# Substitutions in a minibinder against COX assembly mitochondrial protein homolog

The target, COX assembly mitochondrial protein homolog: MALDPSEQHLRHVEKDVLIPKIMREKARERCSEQVQDFTKCCKDSGVLMVVKCRKENSALKDCLTSYYKDPAFYEECKMEYLKEREEFRRTGIPTKKRLQKLPTSM

The starting binder, a helical miniprotein of 75 residues: SEEEEMEQWFRRRVTAMVESGEDGEEGIDALVERLIAFDEKALGGYMSPEMLREIFRKITRRMIARVKAELAANQ

Here is the predicted structure of the unmutated complex.
Amino acid sequence: MALDPSEQHLRHVEKDVLIPKIMREKARERCSEQVQDFTKCCKDSGVLMVVKCRKENSALKDCLTSYYKDPAFYEECKMEYLKEREEFRRTGIPTKKRLQKLPTSM
Amino acid sequence: SEEEEMEQWFRRRVTAMVESGEDGEEGIDALVERLIAFDEKALGGYMSPEMLREIFRKITRRMIARVKAELAANQ
């Protein structure tokens, strides 16, 4: 007797913290080329990165934002979260990412 | 130029640290956190804070050494 996963309600912490955390992690993986380009520019420019790396910064921002706005991407991350939640409910073993980590960066 | 202004700002900030005796590890960490905050405001915070910390600590220590050498040469 299981509820349809697509119709499960979400708690505030799940909607506002846990799913967005997965989204940030996955979006950076999807945008890994832009992350690498921006990182290299920052390392090469030092304090001048705020002037010299604007193009690379914009490219990364555009890539991440395209995923954050994509409903299909949100659903993918939500389903991944729900899988992890169901696994915990069945085994009693919490996932490492869910309750043990404090927010670090966007 | 904007680059020259940024370099001058950073140099002046580090010189003030050295002259006030605030160039130890706590002073470096305080400046680095301010640089990270400025970077987040200017570039949207898409760089890992841990990586920014590594970059900014390195360039701050390098500028401290440069400023100290310059001050010693003027004495």

The site centres on a hydrophobic stretch of the target, Val47 to Val51, flanked by helical surfaces bearing Phe38, Cys42 and Lys43 on one hand and Arg54, Asn57, Leu60 and Leu64 on the other. The binder meets it with three helices and the loop between helices 2 and 3. All structures here are computed rather than measured, so every effect on binding is a prediction too. Each variant is built on the working design, the best so far, and compared with it.

## 1. E2W/Y46W

On this prediction, E2W/Y46W would make binding far weaker. In the starting binder, Glu2 forms a salt bridge with target Arg54, while Tyr46 in the loop lies against target Leu60, Lys61 and Leu64. With both tryptophans, no reliable complex emerges. The lost charge or the added bulk could be responsible.

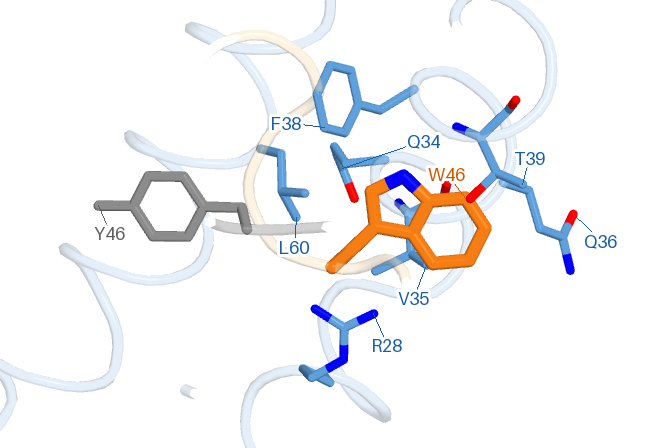
Y46W laid onto the earlier design's pose, with the old side chain gray, the new one orange, and target residues including Arg28, Phe38 and Leu60 blue. Only one of the repeated predictions is pictured each time, with dashes for its possible hydrogen bonds; the text counts only contacts that most of the models share.

## 2. D39I/L43N

Predicted binding, given D39I/L43N, drops steeply. On binder helix 2, Asp39 only grazes the target, but Leu43 nestles among target Phe38, Met49, Val50 and Asn57. The variant cannot be placed with confidence. A polar amide in that greasy spot is the likelier culprit, though the substitutions are not separated.

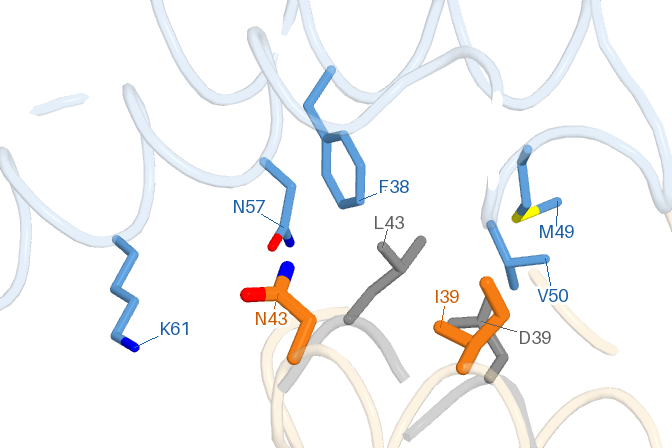
L43N and D39I laid onto the earlier pose, near target Phe38, Met49, Val50 and Asn57.

## 3. D39A

Against the target, the D39A variant is predicted to perform better than the working design. Binder Ala39 brushes target Met49 and Val50 just as the aspartate does, so no new contact explains the gain. Probably it helps to remove a carboxylate, which is costly to strip of water, from beside a hydrophobic patch. D39A is carried forward.

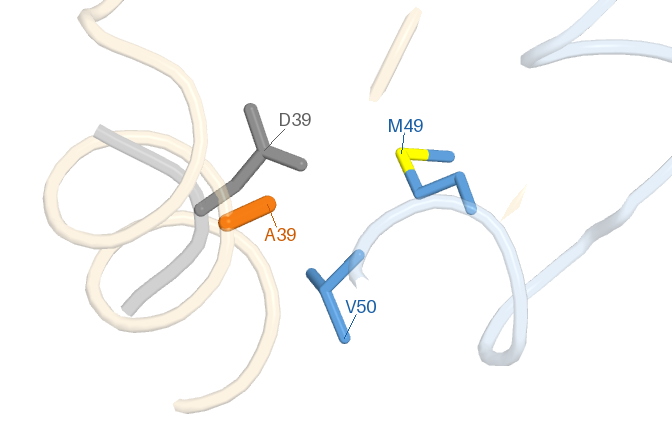
D39A beside target Met49 and Val50.

## 4. L43K/L52F

The modelled grip of the L43K/L52F variant loosens greatly, and it has no dependable pose. Binder Leu43 and Leu52 both rest on target Met49 in the working design. Lysine would bring a charge into this nonpolar cluster and phenylalanine might crowd it; either could do the damage.

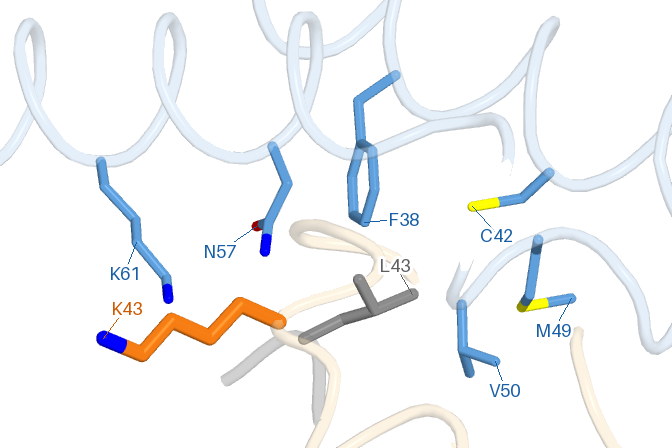
L43K laid onto the earlier pose, among target Phe38, Cys42, Met49 and Val50.

## 5. L43S

When L43S is introduced into the working design, predicted binding declines sharply. Here binder position 43 changes alone, and that is enough to leave the complex ill defined. Serine is presumably too small and polar to fill the space leucine occupies between target Phe38, Met49 and Val50.

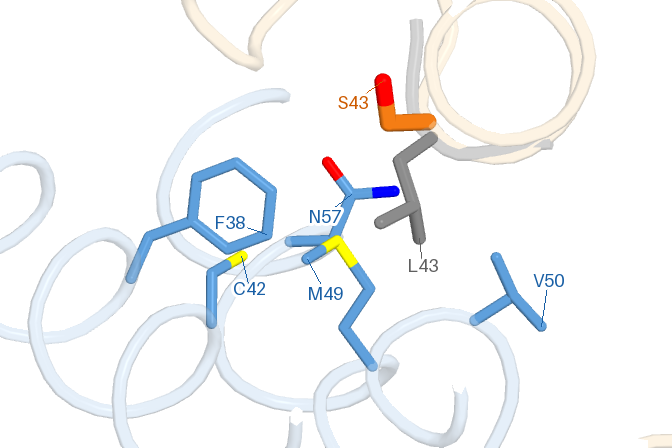
L43S laid onto the earlier pose, with target Phe38, Met49, Val50 and Asn57.

## 6. M6W/A42Y

M6W/A42Y is expected to make binding much weaker. Met6 on binder helix 1 lies across target Val47, Leu48 and Val50, and binder Ala42 sits against the same Val50. No convincing arrangement is found with the two aromatics, which suggests that at least one lacks room.

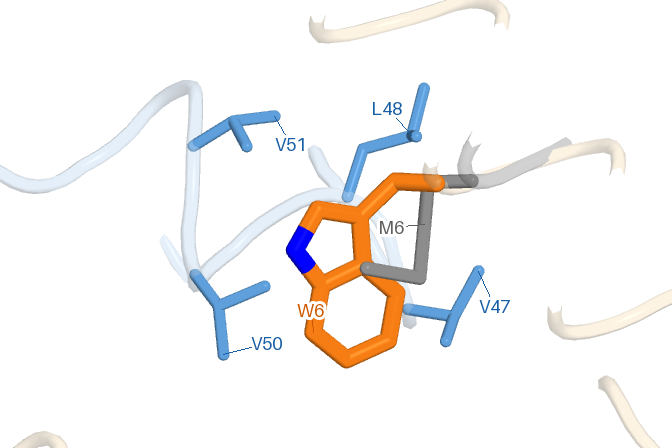
M6W with target Val47, Leu48, Val50 and Val51.

## 7. E3F/M6V

Given E3F/M6V, computed binding falls a long way. Binder Glu3 leans on target Lys52, whose charge phenylalanine cannot complement. Valine at binder position 6 is shorter than methionine and less comfortable in a helix. Both could hurt, but the variant's pose is too uncertain to tell.

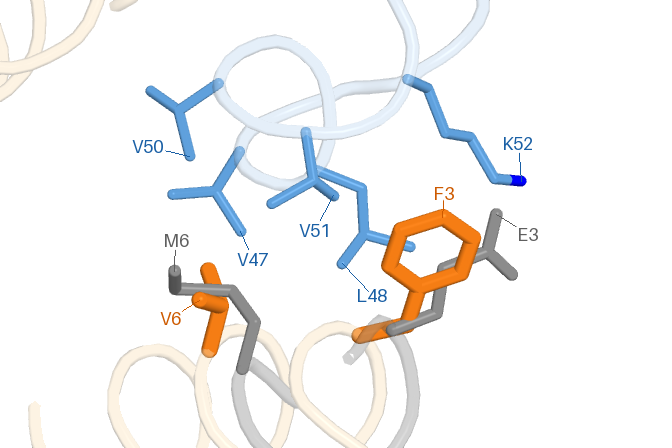
M6V and E3F with target Val47, Leu48, Val50, Val51 and Lys52.

## 8. I55L/A65K

The I55L/A65K variant outperforms the working design in the prediction. On binder helix 3, Leu55 keeps isoleucine's contact with target Lys43 but gives up Met49, while position 65 has no lasting contact before or after. The contacts do not explain the gain, although leucine's greater liking for helices may contribute. Both substitutions are kept.

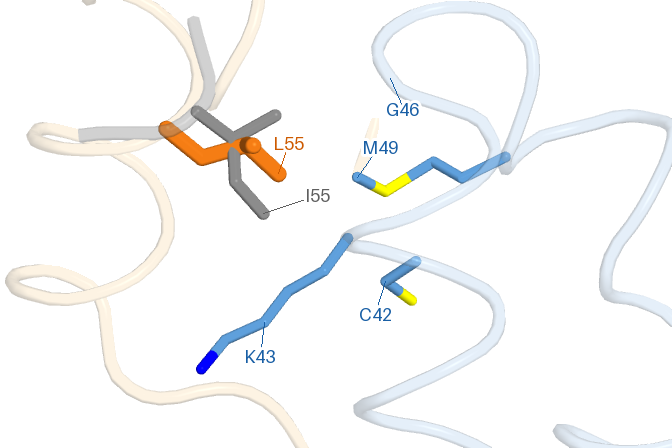
I55L with target Cys42, Lys43, Gly46 and Met49.

## 9. F10L/L52A

The predicted grip of the F10L/L52A variant slackens considerably. Binder Phe10 covers target Val47, which leucine hardly reaches, and shortening binder Leu52 to alanine removes its contact with target Met49. Binder Leu55 picks up target Cys42 and Met49, but helix 1 loses its packing against target Leu48 and Lys52. Thinner cover over the hydrophobic stretch is the likely cost.

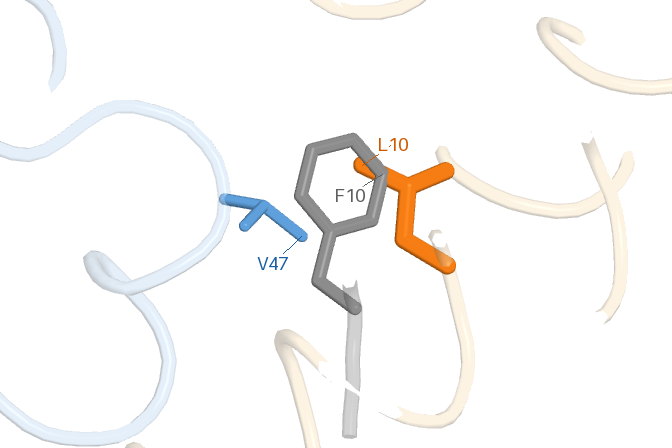
F10L beside target Val47.

## 10. E2Y/F38Y

With E2Y/F38Y in the working design, modelled binding declines. Binder Tyr2 still touches target Val51 but cannot make the salt bridge to Arg54. Binder Tyr38 stays on target Val50, bringing a hydroxyl toward a nonpolar surface, and binder Leu52 slips off target Met49. The loss cannot be assigned to either tyrosine alone.

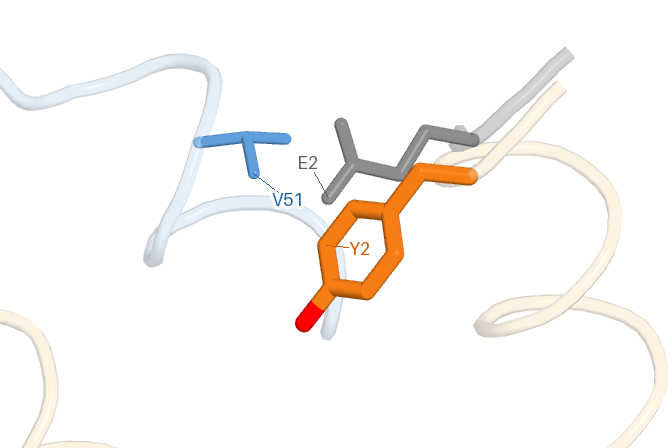
E2Y near target Val51, with the old binder laid onto the new pose.

## 11. Y46H

On this prediction, Y46H would weaken binding. Binder His46 retains the backbone hydrogen bond to target Arg28, but loses tyrosine's packing against target Phe38, Leu60, Lys61 and Leu64. The value of this position therefore seems to lie in the larger, more hydrophobic ring.

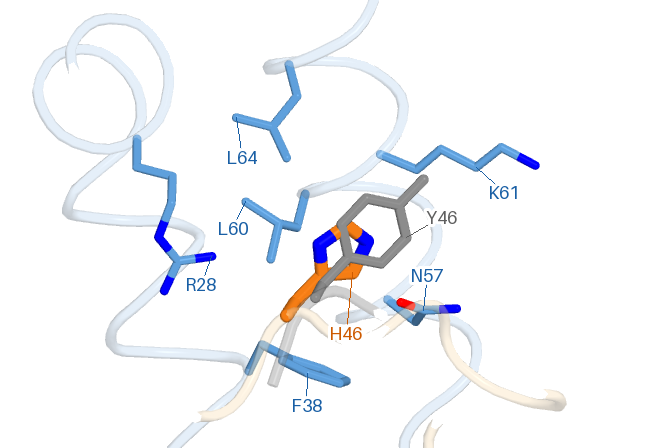
Y46H with target Arg28, Phe38, Leu60, Lys61 and Leu64.

## 12. F38I/F56L

Expected binding drops markedly with F38I/F56L. Binder Phe38 and Phe56 press on target Val50 and Met49 respectively, and their replacements only skim those residues. Binder Tyr46 also loses target Leu60 and Leu64, while binder Leu55 gains target Cys42 and Met49. Hydrophobicity alone is apparently insufficient, and at least one ring seems needed for its reach.

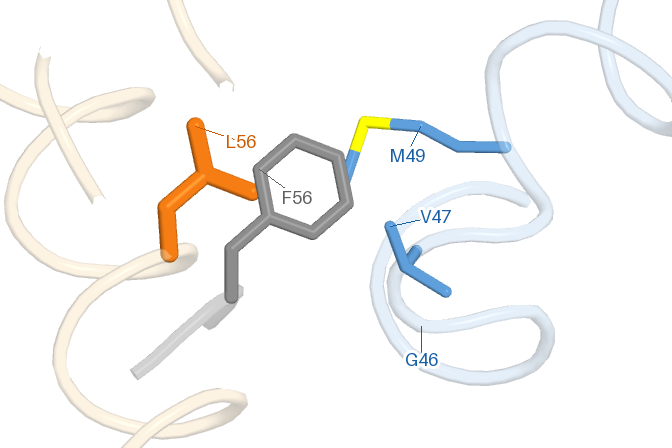
F56L with target Gly46, Val47 and Met49.

## 13. L55A/F56M

The L55A/F56M variant is computed to perform far worse than the working design, with no trustworthy pose. Alanine removes most of the binder side chain lying on target Lys43, and methionine replaces a rigid ring on target Met49 with a flexible chain. Together they probably leave helix 3 poorly seated.

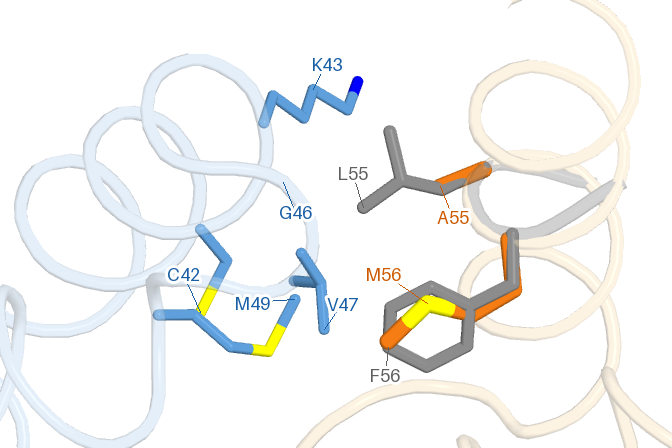
F56M and L55A laid onto the earlier pose, near target Cys42, Lys43 and Met49.

## 14. M6E/L55V

The M6E/L55V variant's predicted hold on the target loosens severely, and its placement is unresolved. Glutamate would put a charge where binder Met6 meets target Leu48 and Val50, while valine shortens the side chain facing target Lys43. Every replacement of Met6 so far has fared badly, though always alongside another substitution.

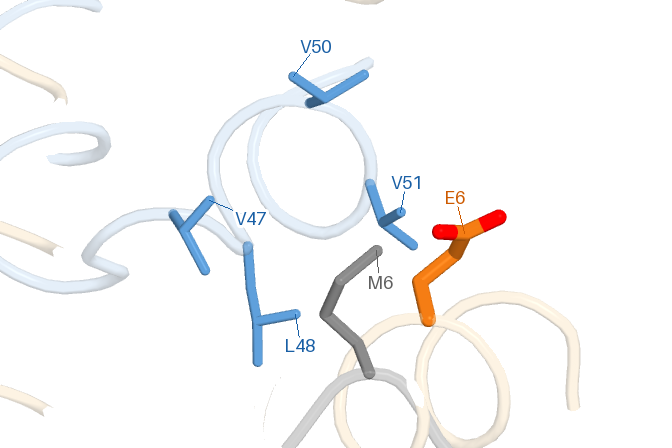
M6E with target Val47, Leu48, Val50 and Val51.

## 15. E7I/M47W

When E7I/M47W is introduced, predicted binding declines. Binder Ile7 gains packing on target Leu48. In the binder loop, Trp47 keeps methionine's contact with target Phe38, loses Cys42, and takes over the backbone hydrogen bond to target Arg28 from binder Tyr46, which also loses target Leu60. Disturbing the loop may outweigh the added packing.

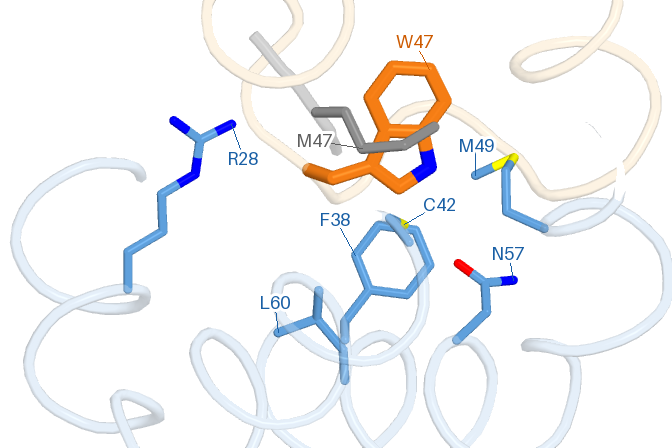
M47W with target Arg28, Phe38, Cys42 and Leu60.

## 16. P49R/I59D

P49R/I59D is predicted to make binding stronger. Binder Ile59 rests on target Gly46, whereas Asp59 lies against target Val47 and hydrogen bonds to its backbone. Binder Phe56 also gains contact with target Gly46. A carboxylate is a good partner for a backbone NH, which plausibly explains the gain. Binder position 49 has no persistent contact as either residue, but replacing proline could affect helix 3, so the credit stays with the pair. Both are carried forward.

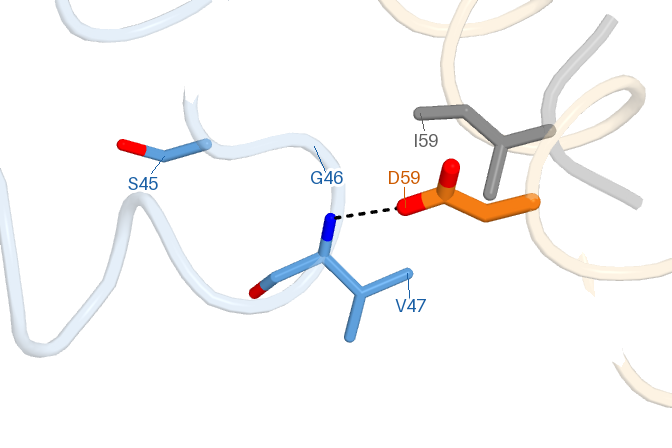
I59D with target Ser45, Gly46 and Val47.

## 17. E2M/G45T

Given E2M/G45T, computed binding stays about level. Binder Met2 gives up the salt bridge to target Arg54 and merely brushes Val51, and binder Thr45 loses glycine's faint contact with the target's C-terminal tail. The salt bridge thus looks dispensable, unless the two changes offset each other. The working design is unchanged.

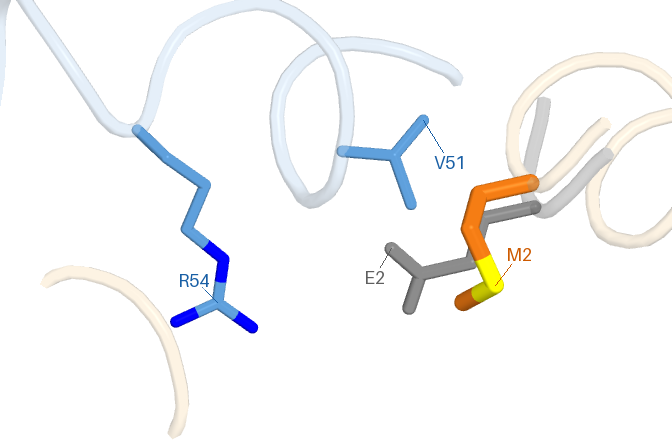
E2M with target Val51 and Arg54.

## 18. L43Y

Against the target, the L43Y variant is predicted to perform worse than the working design. Binder Tyr43 keeps leucine's packing partners, adds target Cys53 and Arg54, and hydrogen bonds to the target backbone at Met49, Val50 and Cys53. However, its own backbone hydrogen bond to target Asn57 goes, and binder Ala42 and Met51 lose target Val50 and Thr39 respectively. The larger ring may win local contacts at the expense of the surrounding fit.

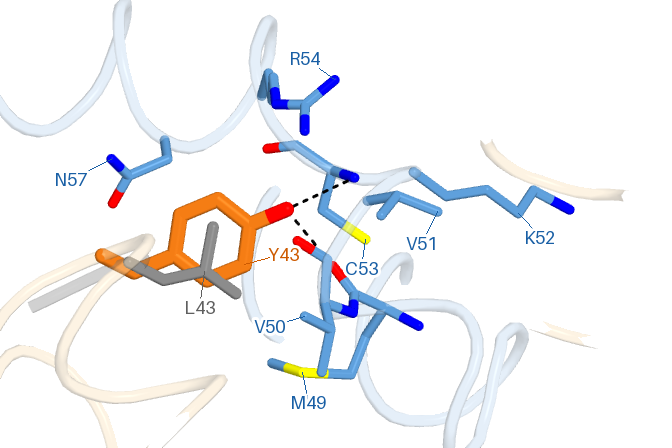
L43Y with target Met49, Val50, Cys53, Arg54 and Asn57.

## The best design and what the target wants

The best design is variant 16, which carries D39A/P49R/I55L/I59D/A65K. It has a confidently modelled interface and is predicted to bind far better than the start.

Its sequence: SEEEEMEQWFRRRVTAMVESGEDGEEGIDALVERLIAFAEKALGGYMSREMLRELFRKDTRRMIKRVKAELAANQ

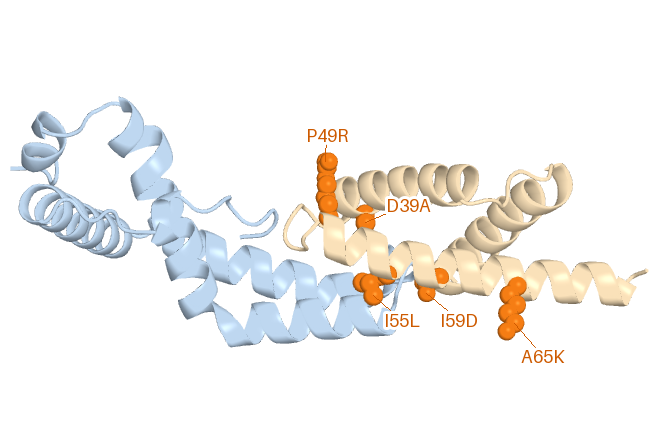
The whole final complex, with the target pale blue, the binder pale orange and the side chains that differ from the start as orange spheres.

The predictions favor a closely fitted hydrophobic face. The clearest preferences, each tested by single substitution, are leucine at binder position 43, against target Phe38, Met49 and Val50, and tyrosine at binder position 46, against target Leu60, Lys61 and Leu64. Paired substitutions suggest keeping binder Phe10, Phe38 and Phe56, along with Met6 and Leu52, over the target's Val47 to Val50 stretch. They also support a small residue at binder position 42, methionine at 47 and leucine at 55.

At the rim, the predictions favor alanine over aspartate at binder position 39, and the best design has an aspartate at 59, where the target backbone offers it a partner. The salt bridge from binder Glu2 appears optional. What they argue against is polar or charged side chains facing the hydrophobic patch, trimming the residues that cover it, and extra bulk where the fit is already close.